The site posed a mixed chemical problem: a binder had to cover exposed aromatic and aliphatic side chains while accommodating the lysines and carboxylates beside them, which are costly to withdraw from water without a partner. The target was a DUF4327 family protein from Cyanobacteriota, and the binder was an antibody Fv.

Target sequence: MNQQVIHPMVKLQRHVRSLVDSKIVKPNDSIWKIAFLYGDEWQFWKKELQEFEFSMQDPISELLAVEAWDEE

Starting design: VH: EVKLEESGGGLVQPGGSMKLSCVASGIDFSDAMMSWVRQSPEKGLEWVAEIYSNTPPSATHYAASVKGRFTISRDDSKSSVYLQMNNLRPEDTGIYYCTTYDDDHISKIYWGQGTSLTVSS VL: DIVLTQSPASLAVSLGQRATISCRASESISTLGRNQLNWFQQRPGQPPKLLIYAASKLASGVPARFSGSGSGTDFSLNIHPMEEDDTAMYFCQQYLKDPFTFGGGTKLEIK

Structure prediction before any mutation:
Amino acid sequence: MNQQVIHPMVKLQRHVRSLVDSKIVKPNDSIWKIAFLYGDEWQFWKKELQEFEFSMQDPISELLAVEAWDEE
Amino acid sequence: EVKLEESGGGLVQPGGSMKLSCVASGIDFSDAMMSWVRQSPEKGLEWVAEIYSNTPPSATHYAASVKGRFTISRDDSKSSVYLQMNNLRPEDTGIYYCTTYDDDHISKIYWGQGTSLTVSS
Amino acid sequence: DIVLTQSPASLAVSLGQRATISCRASESISTLGRNQLNWFQQRPGQPPKLLIYAASKLASGVPARFSGSGSGTDFSLNIHPMEEDDTAMYFCQQYLKDPFTFGGGTKLEIK
């Protein structure tokens, strides 16, 4: 039924890229800046990020540079 | 339980220097972002500086009113954040709070009790 | 910088009545379908305490007589019914863009 199943992290990347384009955050800012904006939803995304070995301190640009997510 | 304890405040003359310290416990300090927020009757609450837990170079940001005069730093081995304040002005007078956020529950912000700084001749 | 303007600066309310404090932002502080606004309470001699986040969501342990509303640039904190322990300063804060900024504060007292 679903024509397109996209990895959840692609959705995060799209939202974060929009935030950068809107100049709300900068590419060299820490992922903490995104966490503040997501609020109580962040715990969910933090767990996803940790599975791909990201940490809160990492720059947003490293998150945006990922071209493919492997969830196996 | 998260605790933030500030120290180092006091009375100083204009043009002087002071270093504030904040010791954190009950958090994973290596992942923490740390901030200083000050409060005065004239200006209310004002964000001063922040530091993320990035390894060098650490991302630091400053309010325009203190940029070039204040330096935020951290020592993760001591679970401590510092604020070096140079060329102090009467406008810097206030209570300085150390703050941090819970990295799992971002809506939880923790404040210390504050340390008082008075810049007066 | 995003300027937050609170009103009134001072407010006296009878026990059991409604207190309303407003906060206006100089530009929209909405993104990701969320309003990036906190409300803090500060009792005399204490640090600020978070009451409301995301403009309308109650922080843990905060009584339901506190509520927040608004979107975009115009926000309100409501306290109903007013109780003796609510005598304090109240601040709004935006966390959309650096630097995070605070409103000037509202002193709330029992009439």
């Amino acid at each position: 039924m679903n024509q397109q199943v996209i990895h959840p992290m692609v959705k995060l990347q799209r939202h974060v890229r929009s935030l950068v384009d809107s100049k709300i955050v900068k590419p060299n800012d820490s992922i903490w800046k995104i966490a503040f904006l997501y609020g109580d939803e962040w715990q969910f995304w933090k767990k996803e990020l940790q599975e791909f070995e990201f940490s809160m301190q990492d720059p947003i640009s490293e998150l945006l540079a990922v071209e493919a997510w492997d969830e196996e | 339980e998260v605790k933030l304890e500030e120290s180092g405040g006091g009375l100083v003359q204009p043009g002087g220097s002071m270093k504030l310290s904040c010791v954190a416990s009950g958090i994973d300090f290596s992942d923490a972002m740390m901030s200083w927020v000050r409060q005065s009757p004239e200006k209310g609450l004002e964000w001063v500086a922040e530091i993320y837990s990035n390894t060098p170079p650490s991302a630091t940001h400053y309010a325009a009113s203190v940029k070039g005069r204040f330096t935020i730093s951290r020592d993760d081995s001591k679970s401590s954040v510092y604020l070096q304040m140079n060329n102090l002005r009467p406008e810097d007078t206030g209570i300085y709070y150390c703050t941090t956020y819970d990295d799992d529950h971002i809506s939880k912000i923790y404040w210390g009790q504050g340390t008082s700084l008075t810049v007066s001749s | 910088d995003i300027v937050l303007t609170q009103s009134p600066a001072s407010l006296a309310v009878s026990l059991g009545q409604r207190a309303t404090i407003s906060c206006r932002a100089s530009e929209s502080i909405s993104t990701l379908g969320r309003n990036q606004l906190n409300w803090f309470q500060q009792r005399p001699g204490q640090p600020p305490k978070l009451l409301i986040y995301a403009a309308s969501k109650l922080a843990s342990g905060v009584p339901a007589r506190f509520s927040g509303s608004g979107s975009g640039t115009d926000f309100s904190l409501n306290i109903h019914p007013m109780e003796e322990d609510d005598t304090a300063m109240y601040f709004c804060q935006q966390y959309l863009k650096d630097p995070f900024t605070f409103g000037g504060g509202t002193k709330l007292e029992i009439k």

Nothing was measured, as all structures were predicted and every binding outcome was inferred from them. The prefixes H: and L: mark the antibody's heavy and light chains, each numbered sequentially, and unprefixed residues belong to the target.

In the starting model, H:Met33, H:Tyr101 and H:Ile106 lay against Trp32 and Phe36, while CDR-L1 reached Leu19, Leu37 and Tyr38. Acidic antibody residues paired with Lys33 and Lys46, and basic ones with Asp40 and Glu41. Each trial was made on, and compared with, the best design up to that point, called the working design.

## Trial 1

The pair L:T31L and L:F100Y was computed to be unfavorable and was dropped. L:Leu31 added Ile24 to the threonine's contacts with Leu19 and Leu37, but neighboring L:Leu32 lost Leu37 and Tyr38, and L:Lys97 lost Ile24. L:Tyr100 traded packing against Phe36 for a hydrogen bond to Lys33. The nonpolar contact given up may have outweighed the gains.

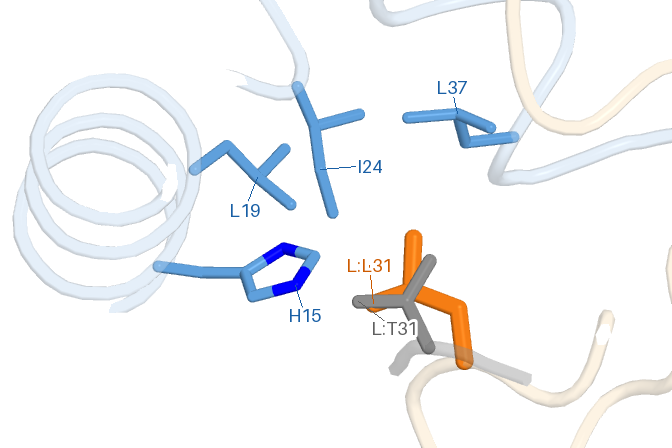
L:T31L is shown with the old side chain in gray, the new one in orange, and target residues His15, Leu19, Ile24 and Leu37 in blue. Here and below, any dashes link polar atoms that lie close in one sampled model; only those that persist from model to model count as bonds in the text.

## Trial 2

H:D31E and H:D103E were together computed to be favorable, and both entered the working design. H:Glu31 kept the backbone hydrogen bond to Trp32 and added one to Gln57. In CDR-H3, H:Glu103 retained the Trp32 contact and the Lys46 salt bridge, and now also rested against that lysine. Glutamate's extra methylene plausibly allowed more contact with the same charge, though neither change was tested alone.

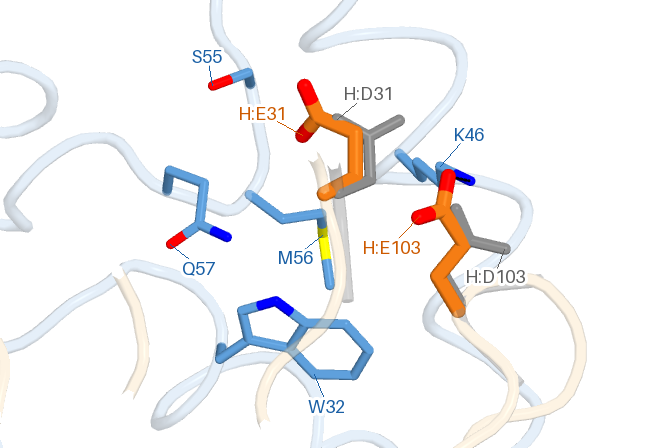
H:D103E and H:D31E are shown with Trp32, Lys46, Met56 and Gln57.

## Trial 3

Combining H:Y52W with L:D98Y gave a strongly unfavorable computed result, and neither was kept. H:Tyr52 in CDR-H2 had lain against Ser30, Trp32 and Lys33, with hydrogen bonds to Lys33 and Gln57, while L:Asp98 in CDR-L3 had formed a salt bridge with Lys33. The variant could not be placed reliably on the target, so disruption around this lysine was only a possible explanation.

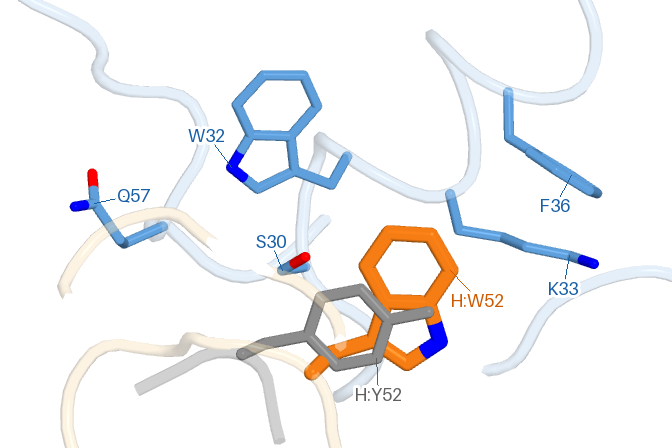
H:Y52W is shown with Ser30, Trp32, Lys33 and Gln57.

## Trial 4

H:D104N with L:D98W was computed to be unfavorable, leaving the working design unchanged. H:Asn104 only grazed Gln43 and Lys46, where the aspartate had formed a salt bridge with Lys46. L:Trp98 still lay against Lys33 but could not pair with its charge, and H:Tyr52 lost its packing there. Removing acidic partners from both lysines was the likely cost.

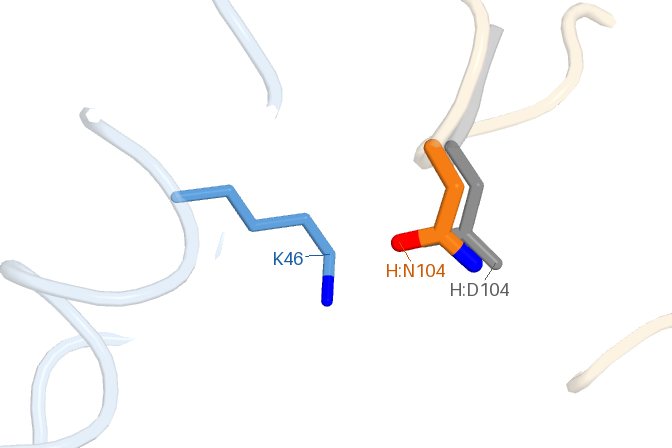
H:D104N is shown with Lys46.

## Trial 5

The computed effect of H:M33V and H:S58N was unfavorable, and both were discarded. The methionine in CDR-H1 had spanned Trp32 and Phe36, whereas the shorter, branched valine reached only Trp32. H:Asn58 lost the serine's contact with Asn28. A new hydrogen bond from H:His105 to Gln43 apparently did not compensate.

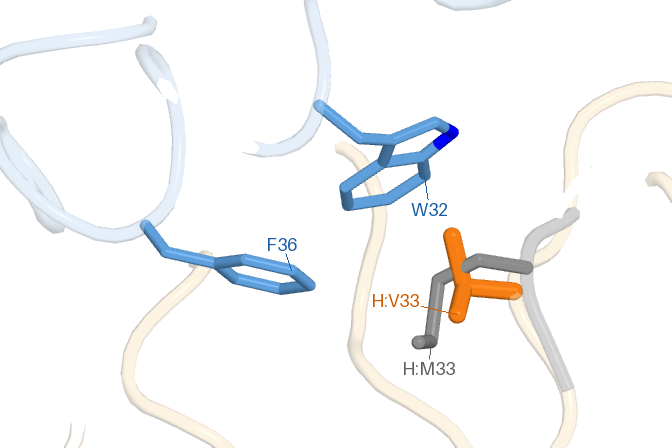
H:M33V is shown with Trp32 and Phe36.

## Trial 6

L:R34L and L:F100S were computed to be unfavorable and were set aside. L:Arg34 had lain along Tyr38 and Glu41, hydrogen-bonding to the former's backbone and pairing with the latter's charge. Leucine, which can form neither bond, merely brushed Leu37. L:Ser100 lost Phe36, and the H:Tyr52 hydrogen bond to Lys33 and the L:Lys97 contact with Ile24 also disappeared, so either change could have been responsible.

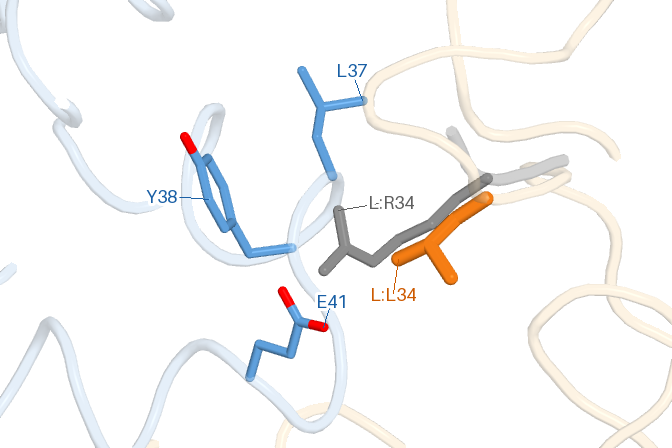
L:R34L is shown with Leu37, Tyr38 and Glu41.

## Trial 7

Introducing H:D104P and L:R34P was strongly unfavorable in the computation, and the working design stood. No dependable model of the complex emerged. The replaced residues had supplied salt bridges to Lys46 and Glu41, respectively. Proline removed those charges and, by restricting the backbone, may also have distorted CDR-H3 and CDR-L1.

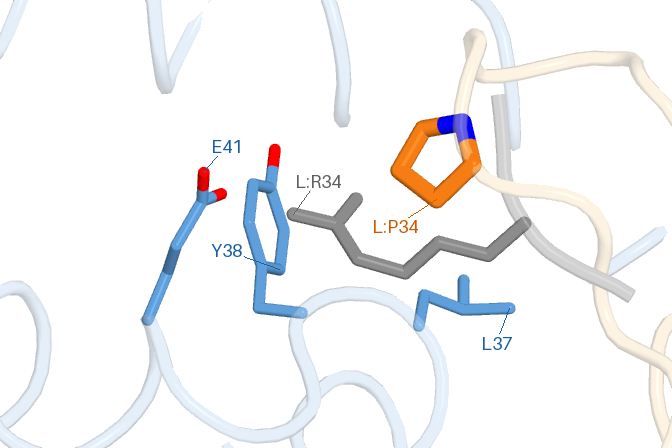
L:R34P is shown with Leu37, Tyr38 and Glu41.

## Trial 8

L:Y53W with L:F100L was computed to be roughly neutral and was not adopted. In the framework, L:Trp53 lay against Gly39 and Asp40 but lacked the tyrosine's hydrogen bond to Asp40. L:Leu100 lost Phe36, and L:Arg34 lost its packing against Glu41. New backbone hydrogen bonds from H:Ile106 and H:Ser107 to Asp40 may have offset these losses.

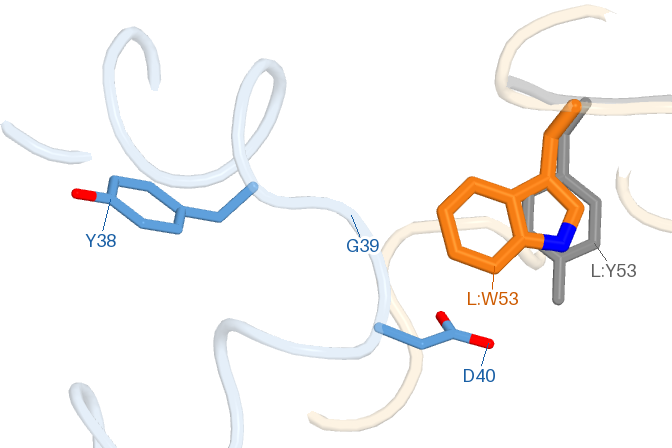
L:Y53W is shown with Tyr38, Gly39 and Asp40.

## Trial 9

For H:A32N and H:Y52Q, the computed outcome was strongly unfavorable, and neither was retained. H:Asn32 touched Trp32 but lost the alanine's backbone hydrogen bond to Gln57. H:Gln52 hydrogen-bonded to Asp29 and Ser30, giving up the tyrosine's Trp32 contact and its bonds to Lys33 and Gln57. H:Ile106 also lost Gly39. The new polar contacts seemed a poor substitute for an aromatic ring that both covered surface and offered a hydroxyl.

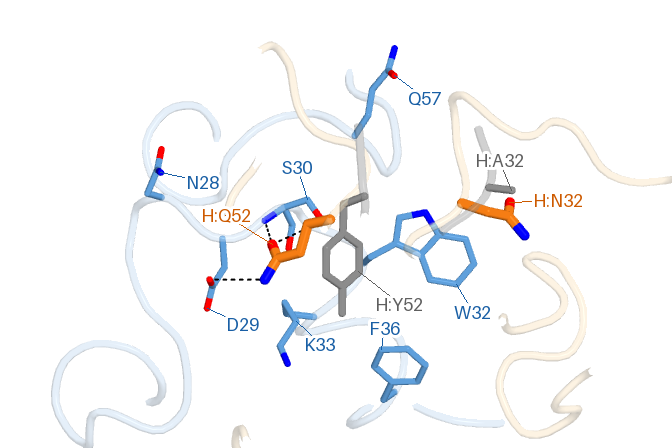
H:Y52Q and H:A32N are shown with Asp29, Ser30, Trp32, Lys33 and Gln57.

## Trial 10

H:I106F and L:Q36Y were computed to be strongly unfavorable and were rejected. H:Ile106 in CDR-H3 had nestled among Trp32, Ala35, Phe36, Gly39 and Trp42, and L:Gln36 had touched Leu37 and hydrogen-bonded to its backbone. The larger rings may not have fitted, but the predicted arrangement was too uncertain to show this.

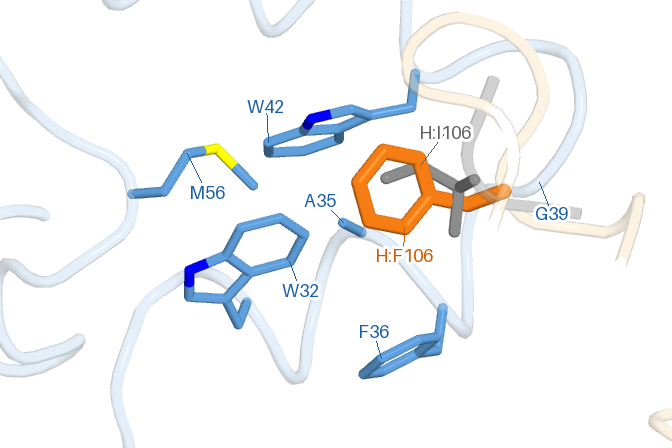
H:I106F is shown with Trp32, Ala35, Phe36, Gly39 and Trp42.

## Trial 11

The CDR-H3 changes H:H105D and H:S107P had a favorable computed effect and were carried forward. The histidine had made no lasting contact, and H:Asp105 only skimmed Gln43. H:Pro107 settled against Gly39 and Asp40, where serine had scarcely reached Asp40. Elsewhere, H:Glu103 gained a backbone hydrogen bond to Gln43, and L:Arg34 gained a salt bridge to Asp40 while losing packing against Glu41. Proline may have steadied a suitable loop shape, although its contribution was not isolated.

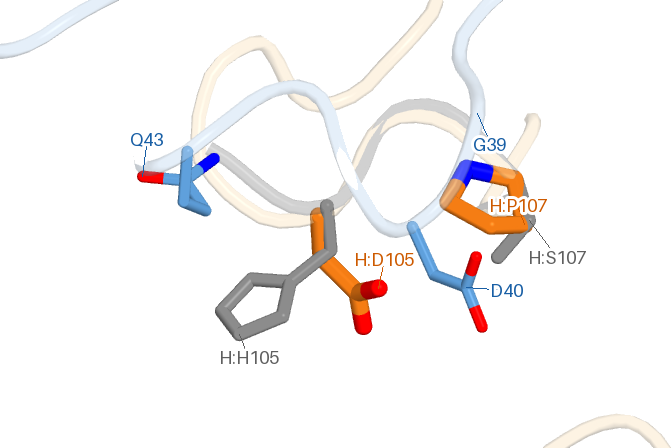
H:S107P and H:H105D are shown with Gly39, Asp40 and Gln43.

## Trial 12

Pairing H:I106V with L:L32F was computed to be strongly unfavorable, so the working design remained. Valine, one carbon smaller, kept Ala35, Phe36 and Trp42 but lost Trp32 and Gly39. L:Phe32 met Leu19 instead of His15, Leu37 and Tyr38, while L:Thr31 lost Leu19 and H:Glu103 lost its bond to Gln43. Both changes preserved hydrophobicity, suggesting that shape also mattered.

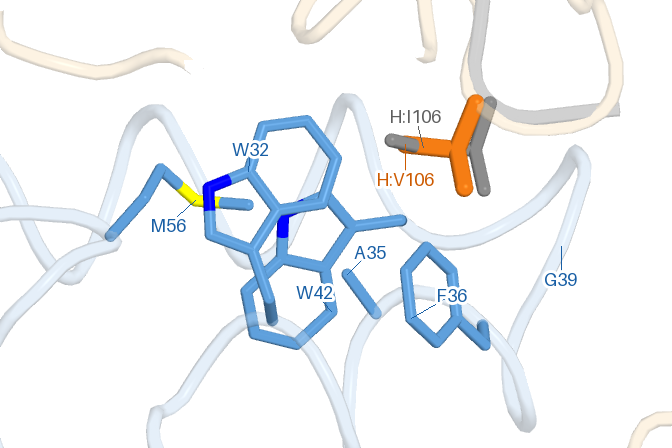
H:I106V is shown with Trp32, Ala35, Phe36, Gly39 and Trp42.

## Trial 13

H:D105S and L:K57R came out as unfavorable in the computation and were dropped. H:Ser105 made the same glancing contact with Gln43 as the aspartate, and L:Arg57 in CDR-L2 preserved the Asp40 salt bridge, so the local contacts did not explain the result. Indirect effects were possible: H:Ile106 lost Phe36 and H:Pro107 lost Gly39, although L:Thr31 gained Leu37.

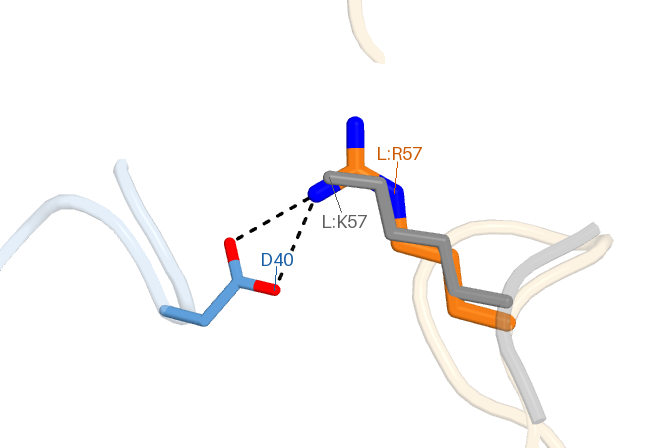
L:K57R is shown with Asp40.

## Trial 14

Together, H:M33W and H:D104E were computed to be strongly unfavorable, and neither was kept. H:Trp33 added Lys33 to the methionine's contacts with Trp32 and Phe36, and H:Glu104 maintained the bonds to Gln43 and Lys46. L:Arg34 gained a hydrogen bond to the Tyr38 backbone, but H:Pro107 lost Gly39 and Asp40, and L:Leu32 lost His15. The bulky indole may have shifted how the antibody sat.

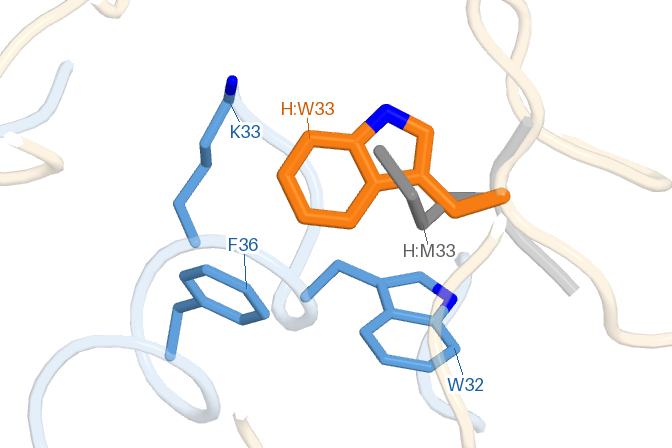
H:M33W is shown with Trp32, Lys33 and Phe36.

## Trial 15

With H:I106Y and L:D98H, the computed result was strongly unfavorable, and both were discarded. The variant had no trustworthy placement. Tyrosine may have been too large and polar for the isoleucine's niche between Trp32 and Trp42. Histidine removed a negative charge close to Asp29, but that same charge had paired with Lys33.

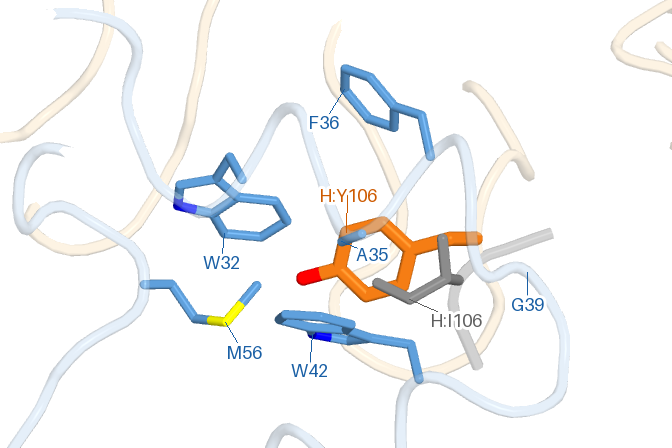
H:I106Y is shown with Trp32, Ala35, Phe36, Gly39 and Trp42.

## Trial 16

H:M33W combined with L:Q36Y was computed to be strongly unfavorable and was not adopted. H:Trp33 again added Lys33, and L:Tyr36 reproduced the glutamine's interactions with Leu37. H:Pro107 lost Gly39, L:Thr31 lost Leu19, and L:Leu32 exchanged His15 for Leu19. The Gly39 and His15 losses echoed trial 14, consistent with crowding by tryptophan, though L:Q36Y had also appeared in a strongly unfavorable pair.

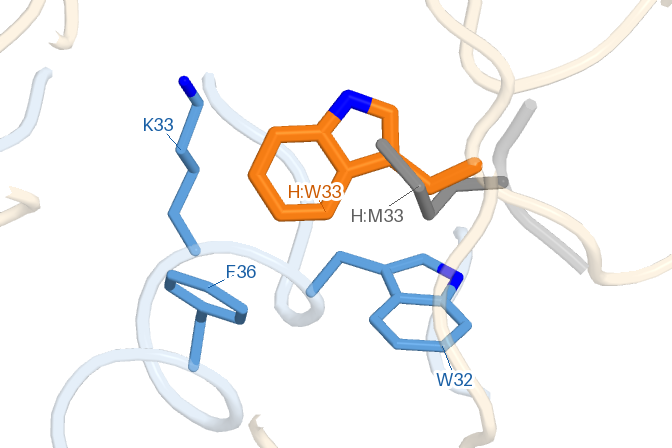
H:M33W is shown with Trp32, Lys33 and Phe36.

## Trial 17

H:N54D and L:F100W were computed to be favorable and joined the working design. Neither H:Asn54 nor H:Asp54 engaged the target persistently, and L:Trp100 lay against Phe36 as phenylalanine had. Backbone hydrogen bonding to Gln57 moved from H:Glu31 to H:Ser30, and L:Arg34 bonded to the Tyr38 backbone, while H:Asp104 lost its bond to Gln43 and H:Ile106 lost Phe36. A broader ring may have covered Phe36 better, but the contacts gave no clear explanation.

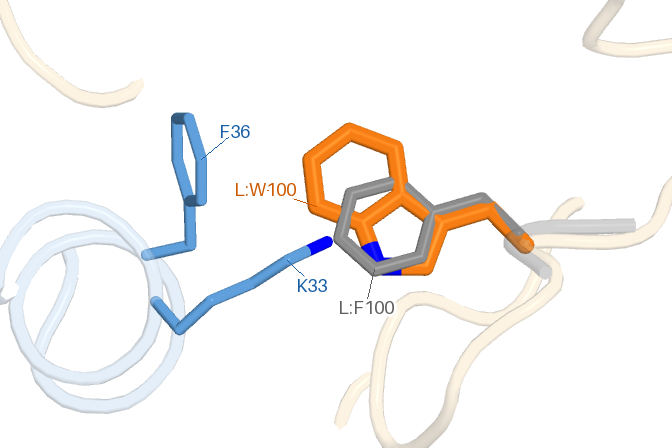
L:F100W is shown with Lys33 and Phe36.

## The resulting design

The design from trial 17 was the best overall. It carried H:D31E, H:N54D, H:D103E, H:H105D, H:S107P and L:F100W, had a confidently predicted interface, and was computed to be far more favorable than the start.

Final design: VH: EVKLEESGGGLVQPGGSMKLSCVASGIDFSEAMMSWVRQSPEKGLEWVAEIYSDTPPSATHYAASVKGRFTISRDDSKSSVYLQMNNLRPEDTGIYYCTTYDEDDIPKIYWGQGTSLTVSS VL: DIVLTQSPASLAVSLGQRATISCRASESISTLGRNQLNWFQQRPGQPPKLLIYAASKLASGVPARFSGSGSGTDFSLNIHPMEEDDTAMYFCQQYLKDPWTFGGGTKLEIK

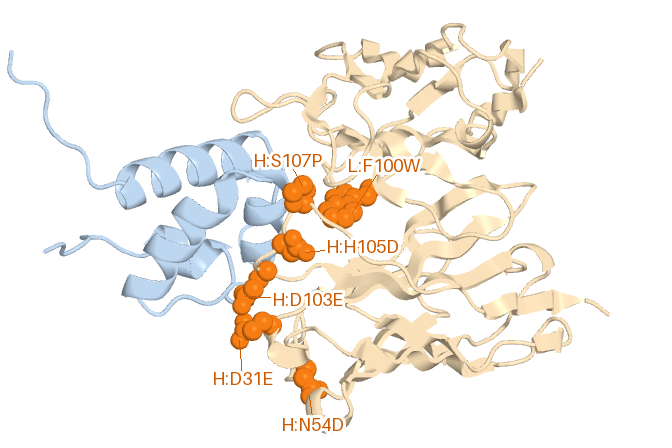
The final complex is shown with the target in pale blue, the antibody in pale orange, and side chains that differ from the start as orange spheres.

## What the predictions favored

Because changes came in pairs, preferences at single positions remained inferences. At the center, the predictions favored closely fitted nonpolar side chains: H:Met33 and H:Tyr101 over Trp32 and Phe36, H:Ile106 among Trp32, Ala35, Gly39 and Trp42, and aromatic L:Tyr95 and L:Trp100 against Phe36. H:Tyr52 combined ring packing with a hydrogen bond to Lys33. L:Leu32 covered the patch around Leu37 and Tyr38, L:Gln36 bonded to the Leu37 backbone, and H:Pro107 rested against Asp40.

Around that center, they favored complementary charges: acidic H:Glu50 and L:Asp98 for Lys33, acidic H:Glu103 and H:Asp104 for Lys46, and basic L:Arg34 and L:Lys57 for the patch formed by Asp40 and Glu41.

The predictions argued against removing those charges where this was tried, replacing H:Tyr52, making H:Met33 or H:Ile106 either larger or smaller, and putting aromatic rings in place of L:Leu32 or L:Gln36. Proline appeared in a favorable pair when it replaced a lightly engaged serine, and in a strongly unfavorable one when it displaced salt bridges. Overall, the predictions favored refining the edges while preserving the fit of the nonpolar center and the charge pairs around it.